The site on this Hpt domain-containing protein from Litorilinea aerophila poses a problem of mixed chemistry. Its helices expose methionine, leucine and isoleucine side chains among several glutamates, so a binder has to cover the greasy surface without stranding those charges away from water. Our starting point is a 63-residue minibinder with two helices joined by a short loop.

Target: MLYLKATGSLLPLCYHLHPPFASTSIGPARCCERNVMNQSMDNNKPDAASSESASLPPAISQEEFQAVVEMIGPDEPDLMVELIDTYLEESGMLVETLLQPPREDNQEARLRAAHSLKSSSASLGALHLSRLCADLEAYLRGRGGELDEERQVQQIVAERERVVLALQAEKARLQQS

Starting binder: DSLEAFLRYVKELFDFLDDAMEYVIENGGGNSRFFIRVIRLFRRVKRKVRKQLKEKIEEERKQ

Predicted starting complex, target first:
Amino acid sequence: MLYLKATGSLLPLCYHLHPPFASTSIGPARCCERNVMNQSMDNNKPDAASSESASLPPAISQEEFQAVVEMIGPDEPDLMVELIDTYLEESGMLVETLLQPPREDNQEARLRAAHSLKSSSASLGALHLSRLCADLEAYLRGRGGELDEERQVQQIVAERERVVLALQAEKARLQQS
Amino acid sequence: DSLEAFLRYVKELFDFLDDAMEYVIENGGGNSRFFIRVIRLFRRVKRKVRKQLKEKIEEERKQ
Repeated sequence: MLYLKATGSLLPLCYHLHPPFASTSIGPARCCERNVMNQSMDNNKPDAASSESASLPPAISQEEFQAVVEMIGPDEPDLMVELIDTYLEESGMLVETLLQPPREDNQEARLRAAHSLKSSSASLGALHLSRLCADLEAYLRGRGGELDEERQVQQIVAERERVVLALQAEKARLQQS
Repeated sequence: DSLEAFLRYVKELFDFLDDAMEYVIENGGGNSRFFIRVIRLFRRVKRKVRKQLKEKIEEERKQ
């Protein structure tokens, strides 16, 4: 926990002096690790995806994906292919982490995996997968109400399979030029 | 205006790459080859986007 905040560099070190939620040990131990991180951000992100969950969207938003292609430069398809390959490998590792049974020693790793999969998926246009991960992240932070965690992870795995197929098709198109 | 939109998207992309790199550093240490590949790739992507940003700025100055 401590090194996570230090390596994060996004949060002030001293900001974490308040006590954690009620169940932890005495306030002096790790009084600040979770509560301050993203309270308002969790409230701000998810609602854009709700309109798309009313009808199952394509696994990849073409508008978002093409914006990334444009920024990298359509004259360098090899670089875009490498970015896709890196995402595919990373997202597989993140899903493997989420598939582990919850334990006391892996709760933080599972939370970070949900967060990272949410962010990387959104950036490549996998908006439905990103929404599923945002809901899991909120639940793991104690904010999601009642969520069936095992069912949510299964939905994440299934949606990632859709994303894999879509990104492999995009990669093939980039390599045809 | 066109430059402003491009700058906003560049910032969003760089924030994503930085967040992803941070995760890989924290969790990919057991696979050092994957870790090195991600760092090299993201640095190359950033360099390419900065080059396009410079070109956009130069176009704006000529107008």

All structures and changes in binding here come from computation, not measurement. Each round mutates the parent sequence, the best binder so far, and is judged against it.

## Round 1: D18R/K48A

D18R/K48A is predicted to strongly disfavor binding, and no reliable pose emerges. Binder D18 has no steady contact, but K48, on helix 2, lies against target I72 and E76 and forms salt bridges with D75 and E76. Alanine offers neither the reach nor the charge, which may explain the loss. The parent stays.

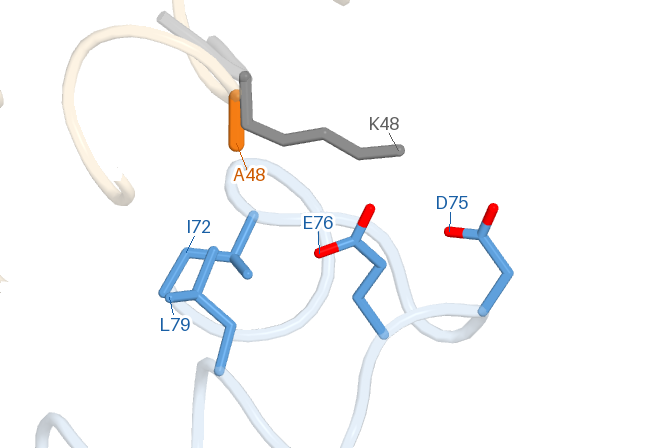
K48A laid onto the parent's pose near target I72, D75, E76 and L79, with the old side chain gray, the new one orange and target residues blue. The close-ups each come from a single predicted structure, whose polar contacts are dashed; only those that persist from model to model count as bonds in the text.

## Round 2: D18R/F35Y

D18R/F35Y is predicted to be roughly binding-neutral and is not kept. Neither position holds a steady contact before or after, though the pose shifts, bringing binder L13 onto target L83 in place of binder F42. Since R18 is tolerated here, K48A becomes the likelier culprit in round 1.

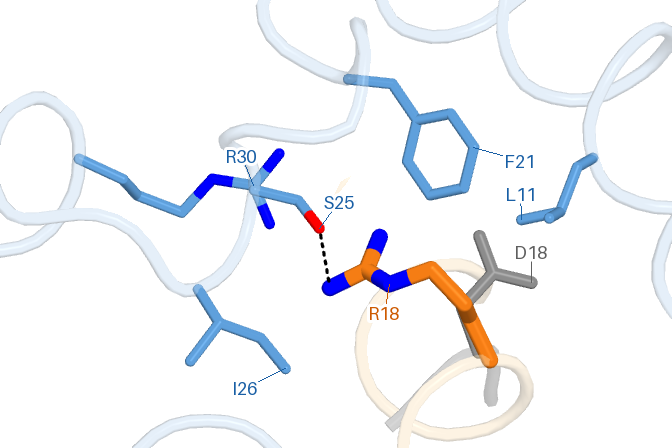
D18R, with the old binder laid onto the new pose, near target L11, F21, S25, I26 and R30.

## Round 3: D19E/L41Q

Following D19E/L41Q, the binder is expected to bind much more weakly, and the parent stands. Binder D19 has no stable partner, whereas L41, on helix 2, rests on target E82 and T86. The variant cannot be placed with confidence, but I suspect that a polar amide is a poor substitute for leucine in this packing.

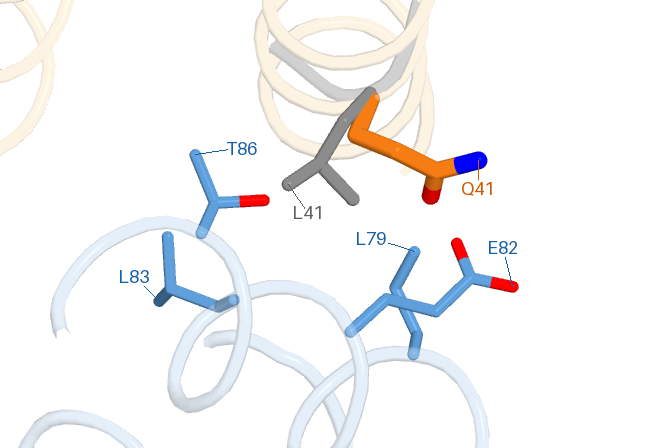
L41Q laid onto the parent's pose among target L79, E82, L83 and T86.

## Round 4: L13Y/K48Y

The modelled complex with the L13Y/K48Y variant is far less tight than the parent's, with no dependable pose, so we drop it. Binder L13, on helix 1, sits against target M71, where a tyrosine may be too bulky. Tyrosine at 48, like alanine, also gives up the charge that pairs with target D75 and E76.

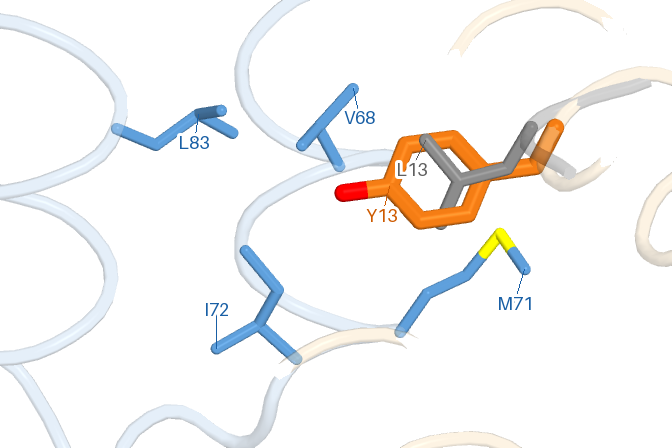
L13Y laid onto the parent's pose beside target V68, M71, I72 and L83.

## Round 5: L17I/N27Q/L41F

Applied to the parent, L17I/N27Q/L41F sharply disfavors predicted binding and is set aside. Binder L17 only grazes target L83, as N27 does target R112, while L41 is properly seated. A rigid ring at 41 may fit badly despite being hydrophobic, but without a credible pose I cannot separate the three mutations.

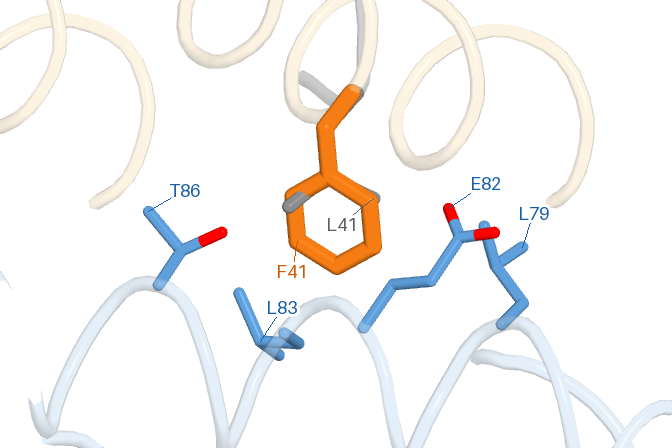
L41F laid onto the parent's pose among target L79, E82, L83 and T86.

## Round 6: E22S/E26Y/F34N

E22S/E26Y/F34N is computed to disfavor binding, and the parent is retained. Binder E22 makes no steady contact, but E26 pairs with target R112, and F34 covers target E89 and M93. The variant has no trustworthy pose; losing either the carboxylate or the aromatic surface could account for that.

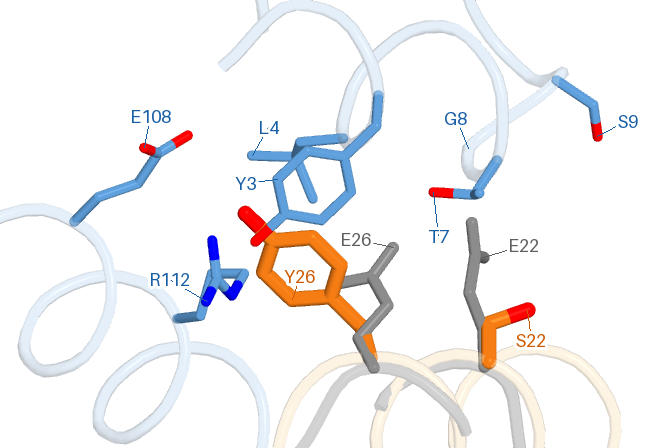
E26Y and E22S laid onto the parent's pose near target Y3, L4, T7, E108 and R112.

## Round 7: V10Y/L17Y

V10Y/L17Y is a predicted loss for binding and goes no further. On helix 1 of the parent, V10 meets target M71 and L17 brushes target L83. Large rings in place of these aliphatic side chains might hold the helix off the surface, although the placement is too uncertain to confirm it.

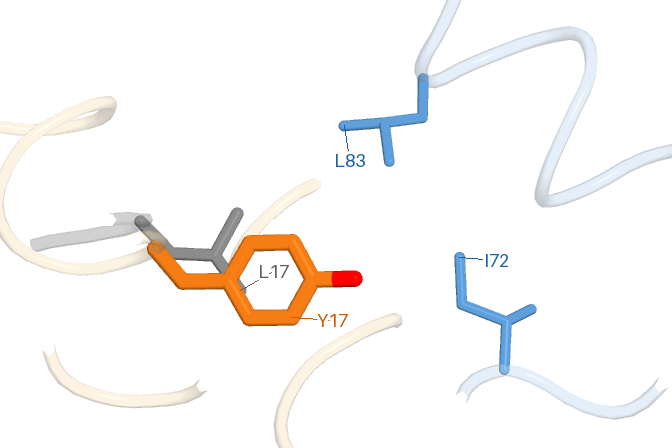
L17Y laid onto the parent's pose beside target I72 and L83.

## Round 8: A20R/E22Q/L41W

With A20R/E22Q/L41W, predicted binding is much weaker, no convincing pose is found, and the parent stays. Binder A20 just reaches target E90, and E22 has no regular partner. Arginine may be too large at 20, and tryptophan likewise at 41. All three replacements of L41 have now accompanied large losses, though always alongside other mutations.

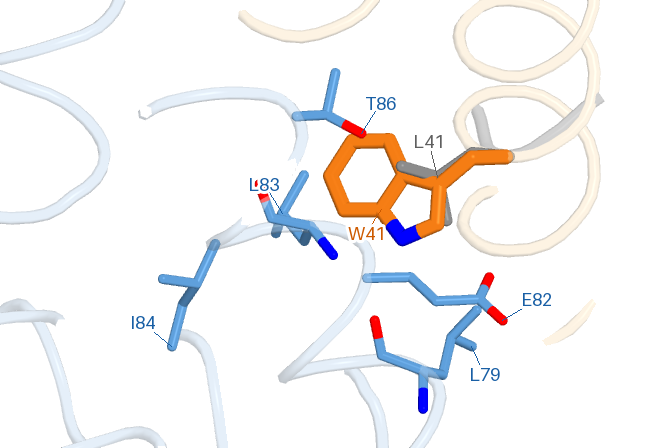
L41W laid onto the parent's pose among target L79, E82, L83, I84 and T86.

## Round 9: R44Y/Q52M

The R44Y/Q52M complex is predicted to be far less tight than the parent's and is rejected. Binder R44 pairs with target E76 and lies along L79, while binder Q52 hydrogen-bonds to the backbone of target I72. The pose is unresolved, plausibly because tyrosine lacks the charge and methionine lacks the hydrogen-bond donor.

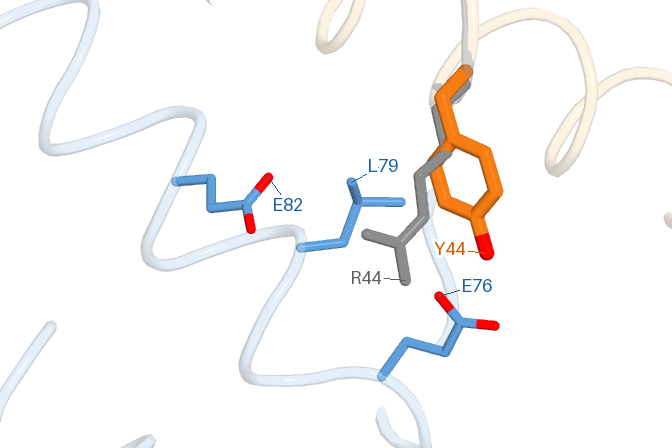
R44Y laid onto the parent's pose near target E76, L79 and E82.

## Round 10: Y9R/D18R/Q52N

In the parent background, Y9R/D18R/Q52N strongly favors predicted binding, and this becomes the new parent sequence. Binder R9 keeps the tyrosine's packing on target A67 and M71 and adds a salt bridge to E64. Arginine suits such a boundary, with an aliphatic stem for the greasy part and a charged tip for the acid. The shorter binder N52 hydrogen-bonds to the target backbone at M71 instead of I72, and R18 still has no steady partner.

The pose also shifts: binder L13 gains target L83, and binder F16 and A20 settle on target E90, while a few contacts lapse, including binder F16 with target S123. The new salt bridge is an attractive explanation, but no variant isolates it.

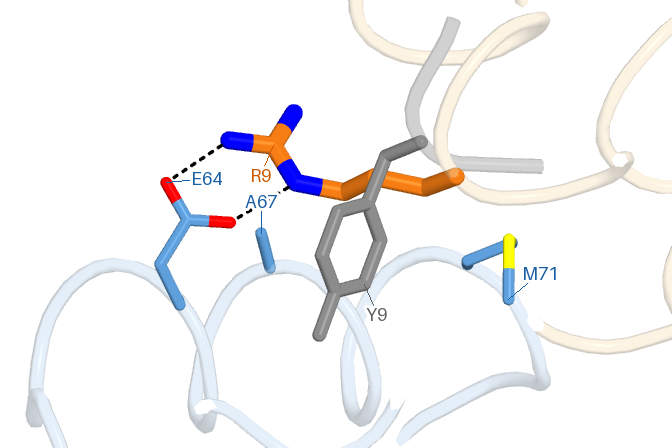
Y9R, with the old binder laid onto the new pose, beside target E64, A67 and M71.

## Round 11: G30A/R44K

G30A/R44K has an essentially neutral influence on predicted binding and is not adopted. Binder position 30, in the loop, has no steady contact either way. In this parent, R44 pairs with target E76, D78 and E82; lysine retains only E82, along with the packing on L79. A cation with a long stem appears to be enough here.

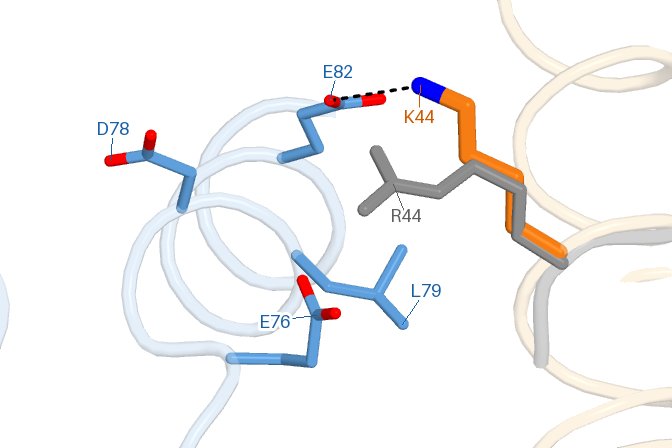
R44K beside target E76, D78, L79 and E82.

## Round 12: F42Y/V49A

F42Y/V49A is a large computed loss for binding, so the parent holds. Binder F42 has no steady contact in this parent, and tyrosine only skims target L10. Alanine at 49 gives up a light touch on target M71, and binder K48 leaves target L79 as the pose moves. These small changes do not explain so large a drop.

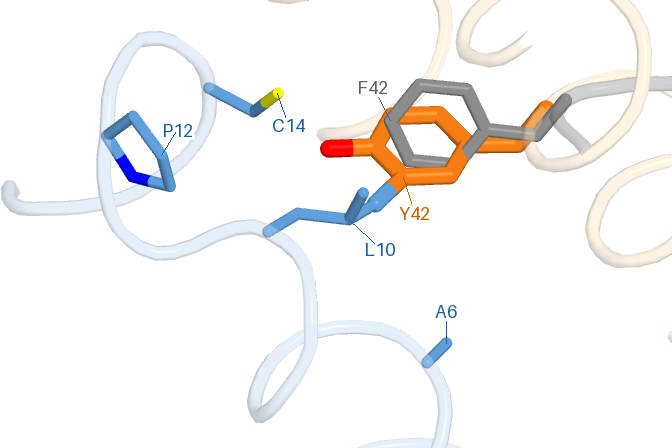
F42Y near target A6, L10, P12 and C14.

## Round 13: Y23S/I25A/N31G

After Y23S/I25A/N31G, the binder is predicted to bind more weakly, and we keep the parent. Binder Y23 packs against target L94 and hydrogen-bonds to T97, whereas serine scarcely reaches M93. Positions 25 and 31 have no steady contacts, so the missing ring is my first suspect. The shifted pose also separates binder F34 from target E90 and binder R37 from target E89.

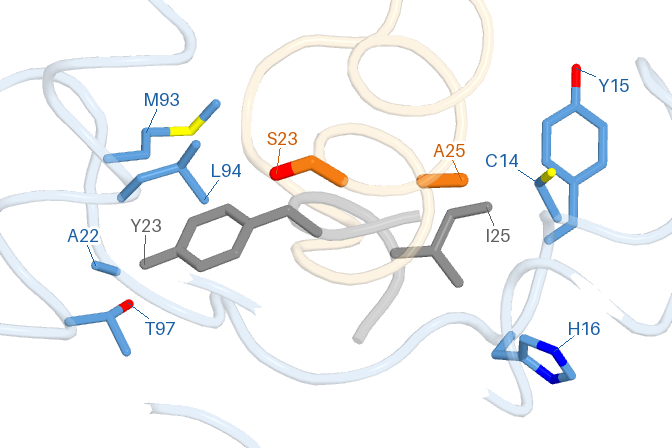
Y23S and I25A, with target residues including M93, L94 and T97.

## Round 14: E26Q/G28L/F35K

The E26Q/G28L/F35K variant forms a less tight modelled complex than the parent and is discarded. Binder Q26 touches target T7 but reduces the salt bridge with R112 to a hydrogen bond. In the binder's loop, L28 gains target M93, while position 35 remains unengaged. The added packing apparently fails to offset the lost ion pair and other lapsed contacts, such as binder Y23 with target T97.

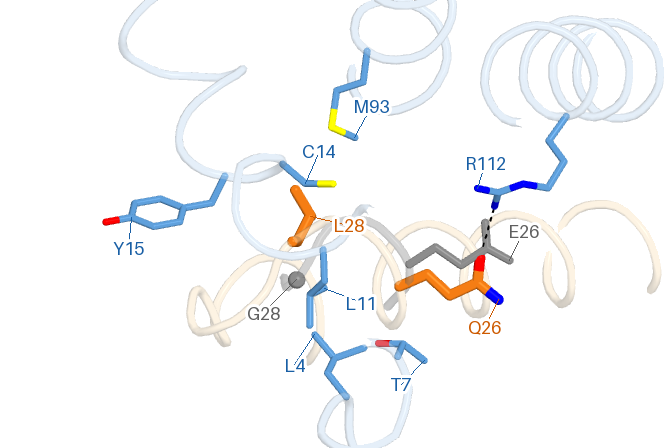
E26Q and G28L, with the old binder laid onto the new pose, near target T7, M93 and R112.

## Round 15: I39D/R44K

Introduced into the parent, I39D/R44K favors predicted binding, and both mutations are carried forward. Binder K44 again keeps target L79 and E82, and position 39 has no steady contact as either residue. The neutral result in round 11 hints that D39 matters, alone or with K44. The contacts do not explain the gain; the shifted pose even loses binder Y23's hydrogen bond to target T97.

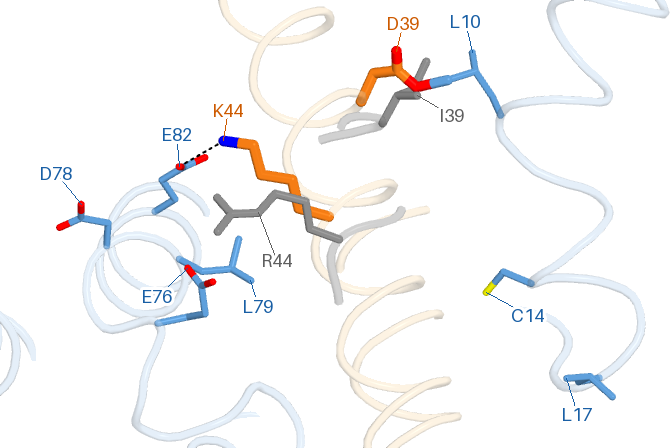
R44K and I39D, with target residues including E76, D78, L79 and E82.

## Round 16: L17F/E26Q/N31L

L17F/E26Q/N31L is expected to disfavor binding heavily, leaving the parent in place. Binder F17 contacts target L83 just as leucine does, and position 31 stays unengaged. Binder Q26 packs against target R112 and hydrogen-bonds to it, but the salt bridge is gone again. Every variant that neutralizes E26 has lost ground, suggesting that the charge matters, though a ring at 17 may contribute.

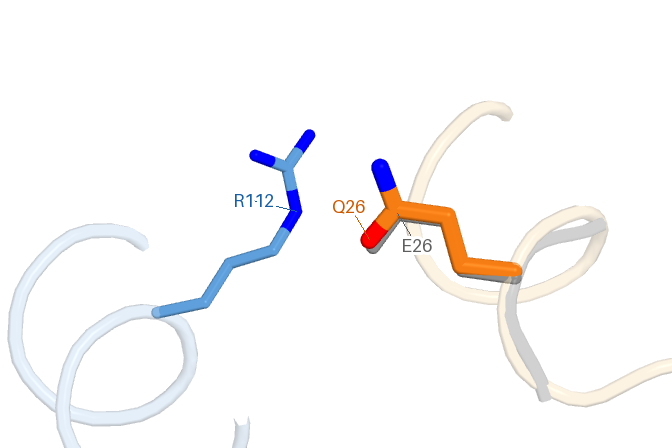
E26Q, with the old binder laid onto the new pose, beside target R112.

## Round 17: V10A/D15E/V38I

V10A/D15E/V38I is a predicted gain for binding and becomes the parent. Binder I38 packs against target T86, which valine only grazes in the preceding parent. Binder A10 eases away from target M71, and E15 just reaches target S119. The extra carbon at 38 plausibly fills a gap, but all three mutations and a shift in pose arrive together.

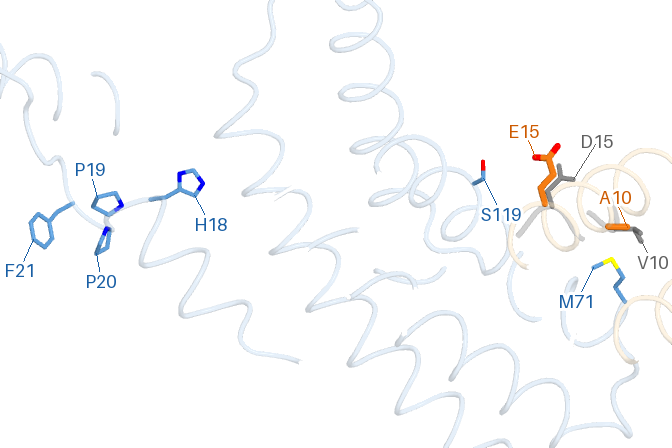
D15E and V10A, with target residues including M71 and S119.

## Round 18: F6I/R8K/E12V

Following F6I/R8K/E12V, modelled binding is weaker, and the parent is unchanged. Binder I6 still meets target M71 and V12 still meets target S123, which binder F16 now touches too. Binder K8, however, loses arginine's salt bridge to target E64. Lysine's shorter reach may be the cost, although the smaller side chain at 6 could also matter.

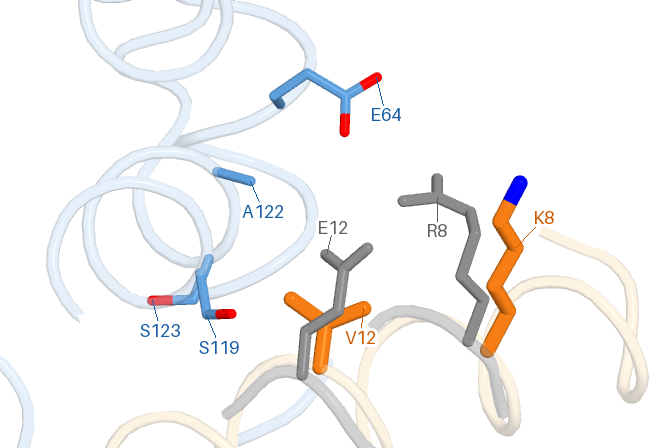
E12V and R8K near target E64, S119, A122 and S123.

## The final design

The best design is the round 17 sequence, carrying Y9R/V10A/D15E/D18R/V38I/I39D/R44K/Q52N. It is predicted to bind far better than the start, with a confidently modelled interface.

Final binder: DSLEAFLRRAKELFEFLRDAMEYVIENGGGNSRFFIRIDRLFRKVKRKVRKNLKEKIEEERKQ

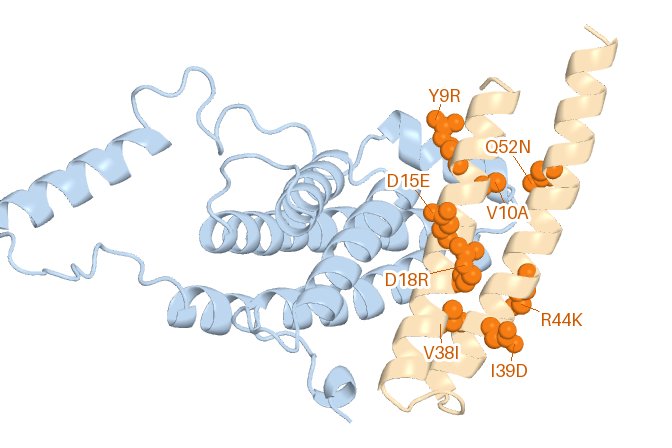
The whole final complex, with the target pale blue, the binder pale orange and side chains that differ from the start as orange spheres.

The predictions favor a hydrophobic center of well-matched side chains. Binder L13, L17, L41 and V45 cover the target patch of M71, I72, L79 and L83, with I38 on target T86. Aromatics sit at binder F6, on target M71; at F16, spanning target L83, Y87, E90 and S120; and at Y23 and F34, around target M93.

Around that center, they favor complementary charge: binder R8 and R9 for target E64, lysine or arginine at 44 for target E82, K48 for target E76, and E26 for target R112. An amide at binder 52 serves the target's backbone at M71.

Since mutations always came in groups, the cautions are inferences. The modelling argues against rings at binder 10, 13, 17 and 41, small polar replacements for Y23 or F34, and neutralizing 26, 44 or 48. Above all, it favors keeping leucine at 41 and keeping the charged partners at the rim.